Scientist: The target is the RES domain-containing protein from Dyella: MFGWLAAHSTPLCRHVSPTILSRRMRRITPQRLLRTLPDLGVVLYLHATSSAVISEAHPPGLLVAQRAFAPLLDTHWLCATSVVTDDGPREWWECIDRLGRPRARLHLLPDTDYLAWDAVTAPHESDIGPSAGRPGQWLRPNSARVVSFSLCRFAGLYVLDYVPAASLSPLGSRVALHIANAESAVLQK

The starting minibinder is: SSELLITLPISQFESNGKKLTDEEKRLAFLEMKEKLKAKEKKYNVTFEVKYYPEYPNYIYIIATLDSKEKIKQVILIILAAAEEVKKFMEELN

Predicted complex (target, then binder):
Amino acid sequence: MFGWLAAHSTPLCRHVSPTILSRRMRRITPQRLLRTLPDLGVVLYLHATSSAVISEAHPPGLLVAQRAFAPLLDTHWLCATSVVTDDGPREWWECIDRLGRPRARLHLLPDTDYLAWDAVTAPHESDIGPSAGRPGQWLRPNSARVVSFSLCRFAGLYVLDYVPAASLSPLGSRVALHIANAESAVLQK
Amino acid sequence: SSELLITLPISQFESNGKKLTDEEKRLAFLEMKEKLKAKEKKYNVTFEVKYYPEYPNYIYIIATLDSKEKIKQVILIILAAAEEVKKFMEELN
């Protein structure tokens, strides 16, 4: 899975088109997802800024400090996809609700904690789930932000927020910009 | 600015195992809205309190804050208001 940064040899790269290496569906709860997010380090978060964010019950005891993160509270499945592109490997998670709708996306960056990332996407017996991800059901994100998630426990509640990625590498910045541009999403500072 | 989103289950306002009627759910929502509105000027926070008939078991609160340092204070304000509304609902038969 890892090693895509070293695979950018120029002589052979022109024939490496987008190829899906893996796609895995994993059952997850919002509580478990939010607990893993701070461990990921730096990731790229994509979402749609649609005003219809309130469509389902959110778990009690979980709060978000940014409205943009509300889709994470609806997560019932992660669809982890790994591909090889002309610009190297890409990996992302789609956060999927109970109805099989992708609501948000997390992209792996060079600055991401790969051990924490791979631990969430390792094979599990709960890989069976809805067949989401057909073209008509895909997320249409219009906003992107490089984040490091934080989770604060207060008064018996968990509050998800982020801190700015203070030391995003030049490569991470280029990858984030390329992904945002490919999705026609506005990259927030 | 930060936007804190919290969803309160309507069962927060129930007592003695009694379910709220639709009218009582709307009353609890209006009381929450009123009590949070009363706190806006003192704490320089804006509350949007919403209730959707399609999701009758929840009240949705969006707090807009001018700094992240206020998050804990705003959570305490919301929890205190919810407790006041619960007591108000208990006084209804």

Colleague: Nothing here is measured; every structure and effect on binding is a model's prediction.

Scientist: The first round puts asparagine in place of binder Tyr58, which touches target Ala57, and arginine in place of Lys68, a helix residue salt-bridged to target Asp161. Keep or toss?

Colleague: Keep both; predicted binding improves. Asn58 only grazes the target. Arg68 retains the salt bridge and a hydrogen bond to target Tyr162's backbone, and adds packing against Tyr162 and Pro164. Its broader charged tip may help, though neither change is isolated.

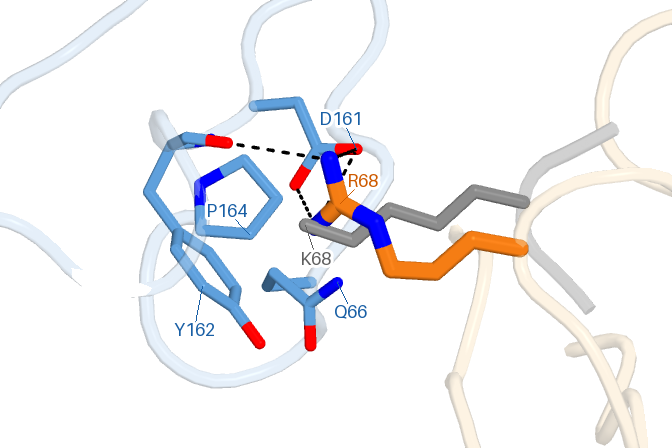
Arginine in place of Lys68 near target Asp161, Tyr162 and Pro164, with the old side chain gray, the new orange and target residues blue. In every panel, a dashed line is a polar contact in that particular model; some don't hold up in repeat predictions, and the text doesn't count them.

Scientist: Is affinity gained with glutamate in place of Asn58, plus valine in place of Ile62, a strand residue lying against target Arg67?

Colleague: No, predicted affinity falls sharply, and the binder cannot be placed reliably. Glutamate might repel target Glu56, or valine might underfill its space.

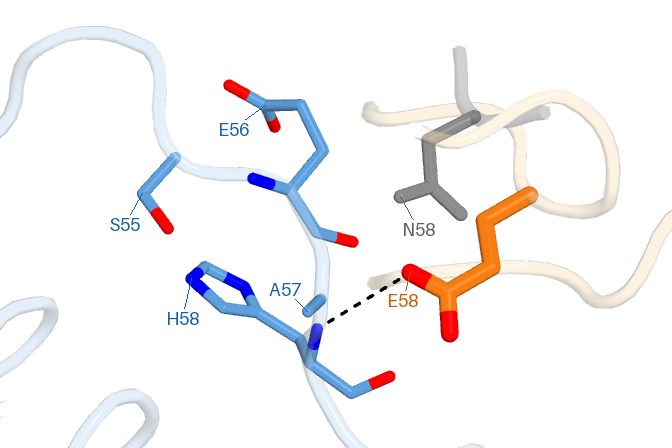
Glutamate in place of Asn58 near target Glu56 and Ala57.

Scientist: In the binder's second helix, Ile71 grazes target Ala65 and Asp161, while Ile75 rests on target Leu63 and Phe154. Would glutamate in place of Ile71 and tyrosine in place of Ile75 hurt?

Colleague: Yes, probably badly; no dependable complex emerges. An acid beside Asp161 or a bulky ring crowding the hydrophobic patch could be responsible.

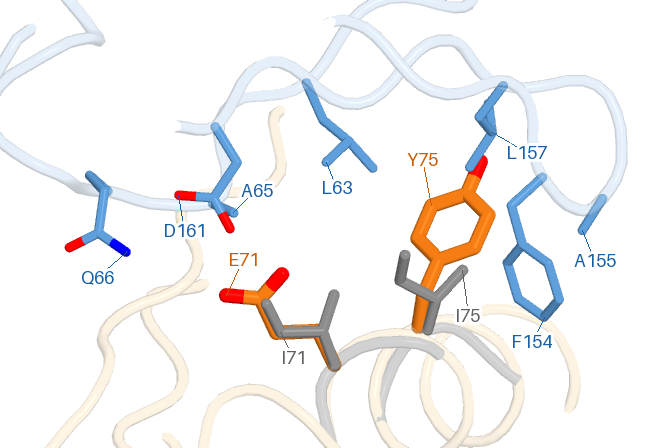
Glutamate in place of Ile71 and tyrosine in place of Ile75, overlaid on the earlier pose near target Leu63, Phe154 and Asp161.

Scientist: Next come tryptophan in place of Ile6, on the first strand against target Leu63, and phenylalanine in place of Tyr55, a loop residue against target Glu56. Keep or toss?

Colleague: Keep both; predicted binding improves greatly. Trp6 spans target Leu63 and Leu157, while Phe55 touches target Ile54 and Glu56. Covering more hydrophobic surface plausibly explains the gain.

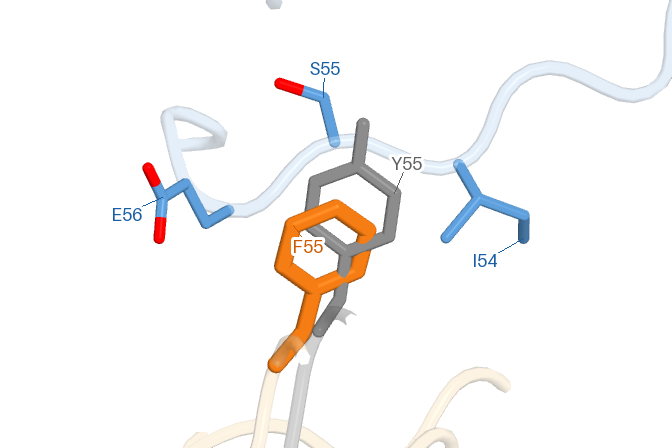
Phenylalanine in place of Tyr55 near target Ile54 and Glu56.

Scientist: Does affinity rise with phenylalanine in place of Leu4, which contacts target Leu63 and Ala65, and leucine in place of Ile75, over target Leu63 and Phe154?

Colleague: No, it is predicted to plunge, leaving the binding position uncertain. Both changes stay hydrophobic, so shape may matter around Leu63.

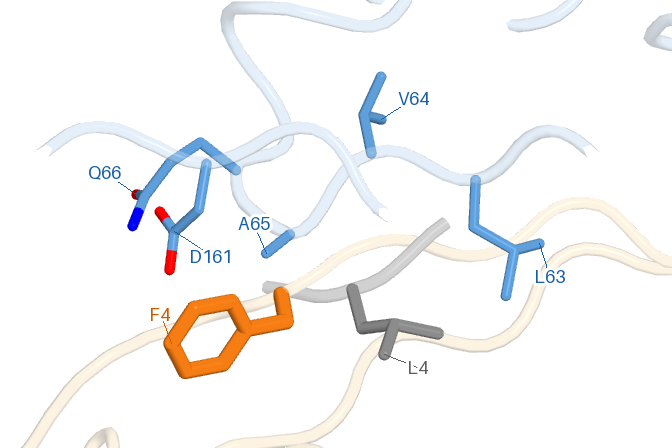
Phenylalanine in place of Leu4 near target Leu63 and Ala65.

Scientist: Consider tryptophan in place of Arg68, asparagine in place of Ile71 and tyrosine in place of Lys72. The originals touch target Asp161 and Tyr162, Ala65, and Phe154, respectively. Is that harmful?

Colleague: Yes, the predicted loss is large, with no trustworthy arrangement. Tryptophan cannot form the salt bridge, but any of the three could contribute.

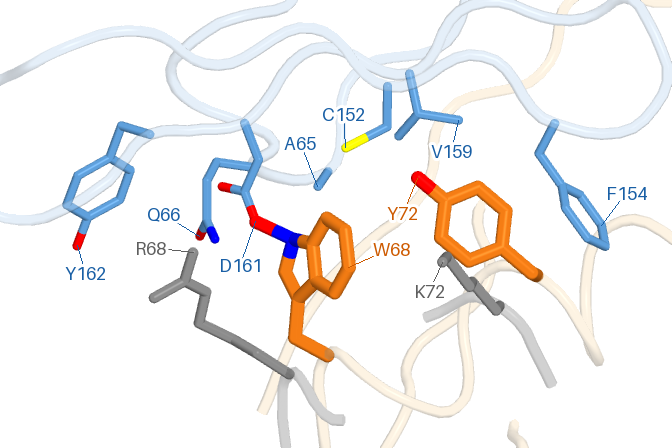
Tryptophan in place of Arg68 and tyrosine in place of Lys72 near target Phe154, Asp161 and Tyr162.

Scientist: Now valine in place of Ser2, which hydrogen-bonds to target Ala65 and Gln66; glutamate in place of Lys50, which has no lasting target contact; and tyrosine in place of Phe55, against target Ile54 and Glu56. Keep or toss?

Colleague: Keep all three; modelled binding improves, making this the best design so far. Val2 packs against Ala65, Tyr55 keeps the same neighbors, and Glu50 makes no steady contact. Binder Glu3 shifts its backbone hydrogen bonds to Ala65 and Gln66, and binder Glu48 gains a salt bridge to target Arg67. The benefit may be partly indirect.

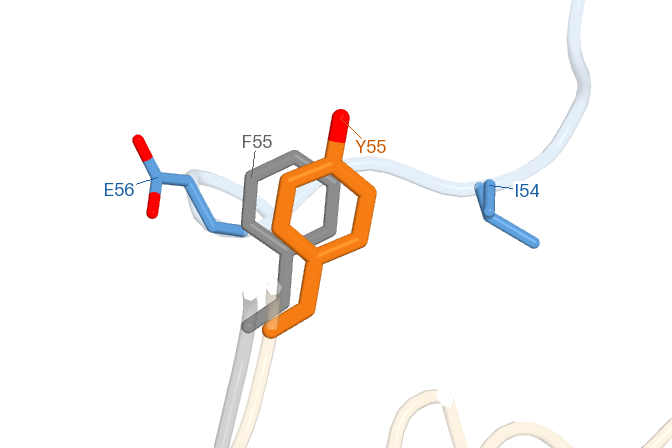
Tyrosine in place of Phe55 near target Ile54 and Glu56.

Scientist: Binder Leu5 packs against target Val53 and Val64, pairing backbones with Val64. Does serine in place of Leu5, with tryptophan in place of the salt-bridging Arg68, raise affinity?

Colleague: No, computed affinity drops steeply, and the docking is unreliable. Losing a hydrophobic anchor and a charge pair together is the likely cause.

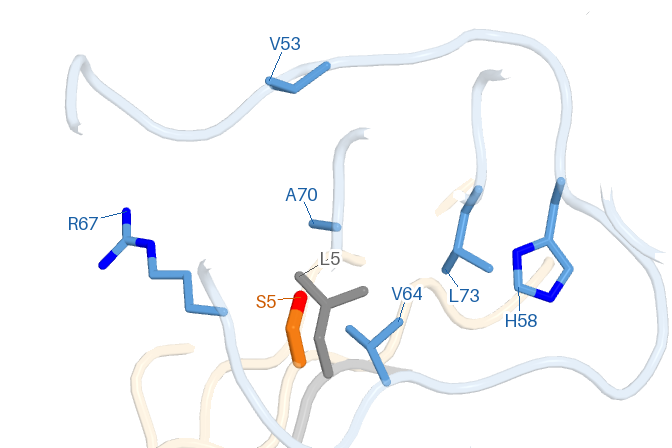
Serine in place of Leu5 near target Val53 and Val64.

Scientist: Would phenylalanine in place of Trp6, over target Leu63 and Leu157, and valine in place of Pro9, which skims target Pro60, weaken the interaction?

Colleague: Yes, they likely do. Both new residues keep the same neighbors, so contacts explain little. The smaller ring may bury less surface, or losing proline may loosen the strand.

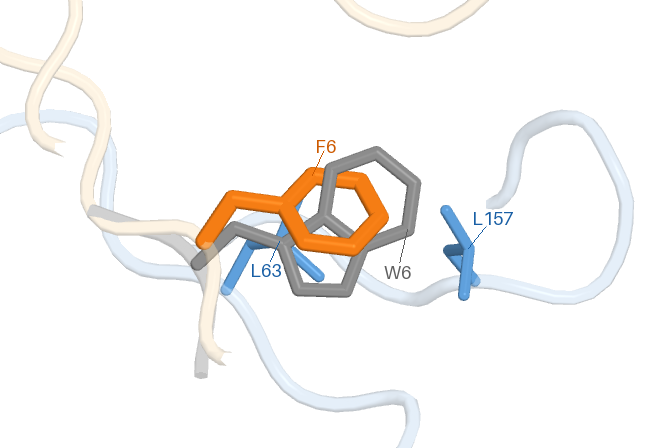
Phenylalanine in place of Trp6 near target Leu63 and Leu157.

Scientist: Take glutamate in place of Tyr52 and asparagine in place of Tyr60. Both tyrosines touch target Ile54, and Tyr60 also hydrogen-bonds to target Ser55's backbone. Keep or toss?

Colleague: Toss; predicted binding worsens. Neither replacement holds a steady target contact, suggesting that smaller polar groups cannot cover this loop as the rings do.

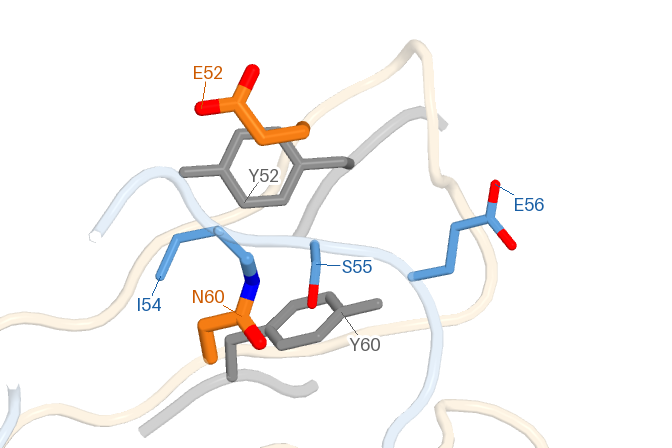
Glutamate in place of Tyr52 and asparagine in place of Tyr60 near target Ile54 and Ser55.

Scientist: Is there an affinity gain from arginine in place of Tyr55, against target Ile54 and Glu56, with methionine in place of Lys72, against target Phe154?

Colleague: No, a large loss is predicted. Met72 still touches Phe154, but Arg55 loses Ile54 and forms no salt bridge with Glu56. An aromatic ring probably suits that spot better, though methionine may share the blame.

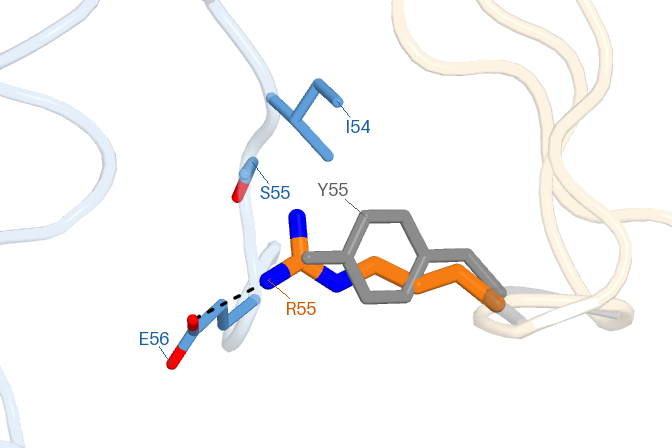
Arginine in place of Tyr55 near target Ile54 and Glu56.

Scientist: Binder Glu3 pairs with the target's backbone and salt-bridges its Arg67; binder Leu79 only brushes target Ala155. Would leucine in place of Glu3 and tyrosine in place of Leu79 hurt?

Colleague: Yes, severely, by the prediction. Tyr79 hydrogen-bonds to Ala155's backbone and reaches target Leu157. However, Leu3 loses the backbone bond to target Ala65, and Arg67 loses its salt bridges to both binder positions 3 and 48. Those losses seem to outweigh the additions.

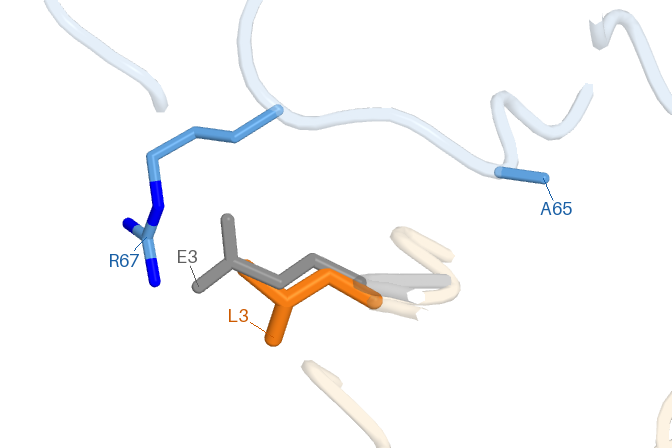
Leucine in place of Glu3 near target Ala65 and Arg67.

Scientist: What about threonine in place of Ile75, on target Leu63 and Phe154, with isoleucine in place of Leu79, near target Ala155? Keep or toss?

Colleague: Toss; modelled binding is much worse. Ile79 remains peripheral, while Thr75 keeps Phe154 but loses Leu63. Since variants with tyrosine or leucine there also fare poorly, isoleucine's particular shape may matter.

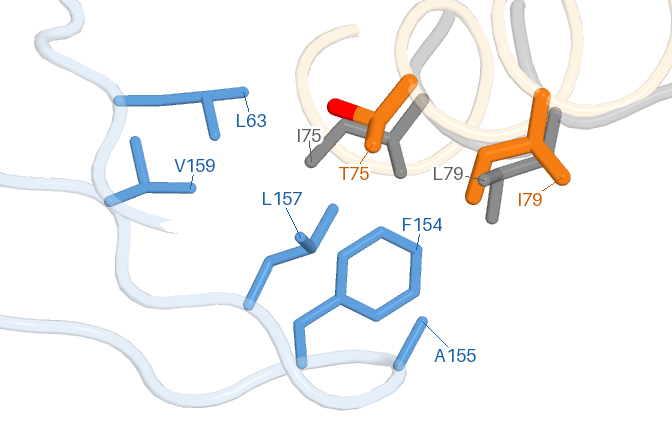
Threonine in place of Ile75 and isoleucine in place of Leu79 near target Leu63, Phe154 and Ala155.

Scientist: Does affinity improve with isoleucine in place of Ser1, which grazes target Gln66, and aspartate in place of Leu5, against target Val53 and Val64?

Colleague: No, predicted affinity declines. Ile1 finds no steady partner. Asp5 stays paired with Val64 but loses Val53, and a charge probably sits poorly among these hydrophobic residues.

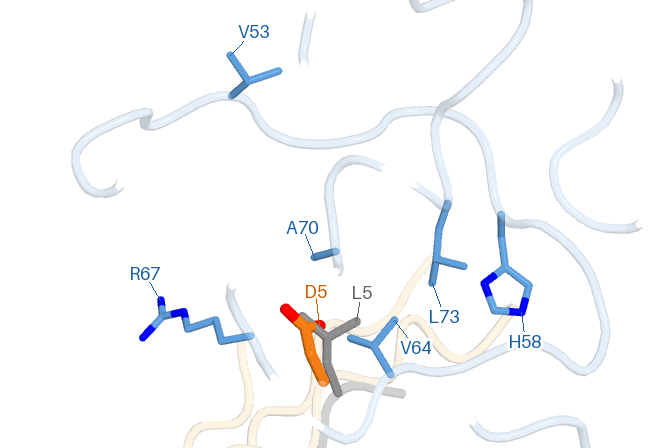
Aspartate in place of Leu5 near target Val53 and Val64.

Scientist: Is it damaging to put phenylalanine in place of Arg68, which grips target Asp161 and Tyr162, and isoleucine in place of Leu79, beside target Ala155?

Colleague: Yes, binding is expected to suffer greatly. Ile79 still makes only glancing contact. Phe68 touches Asp161, but the salt bridge and Tyr162 contacts disappear. As with the tryptophan variants, this suggests position 68 needs a positive charge.

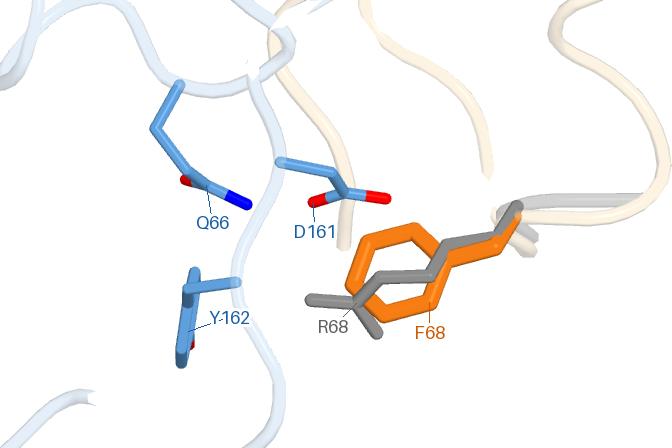
Phenylalanine in place of Arg68 near target Asp161 and Tyr162.

Scientist: Which design is best overall?

Colleague: The one from round seven, carrying Val2, Trp6, Glu50, Asn58 and Arg68, with Tyr55 restored. It has a confidently modelled interface and far better predicted binding than the start: SVELLWTLPISQFESNGKKLTDEEKRLAFLEMKEKLKAKEKKYNVTFEVEYYPEYPNNIYIIATLDSREKIKQVILIILAAAEEVKKFMEELN

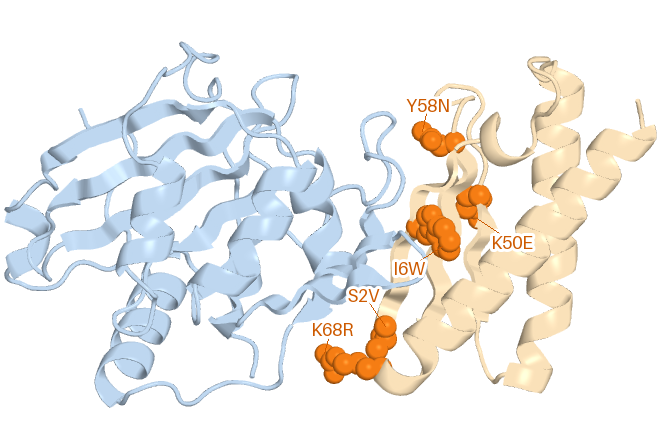
The final complex, with the target pale blue, the binder pale orange and side chains that differ from the start as orange spheres.

Scientist: So what does this target want from a binder?

Colleague: The predictions favor a first strand that pairs with target Val64 through Gln66, with binder Leu5 against Val53 and Val64, and Trp6 covering Leu63 and Leu157. They favor binder Ile75 over target Leu63 and Phe154, and aromatic rings at binder positions 52, 55 and 60 around target Ile54. Charges should be complementary: binder Arg68 for target Asp161, and binder Glu3 and Glu48 for target Arg67.

Avoid polar replacements at those hydrophobic contacts, uncharged residues in the salt bridges, and reshaping binder Leu4 or Ile75. Because the changes always come in groups, each single-position preference remains an inference.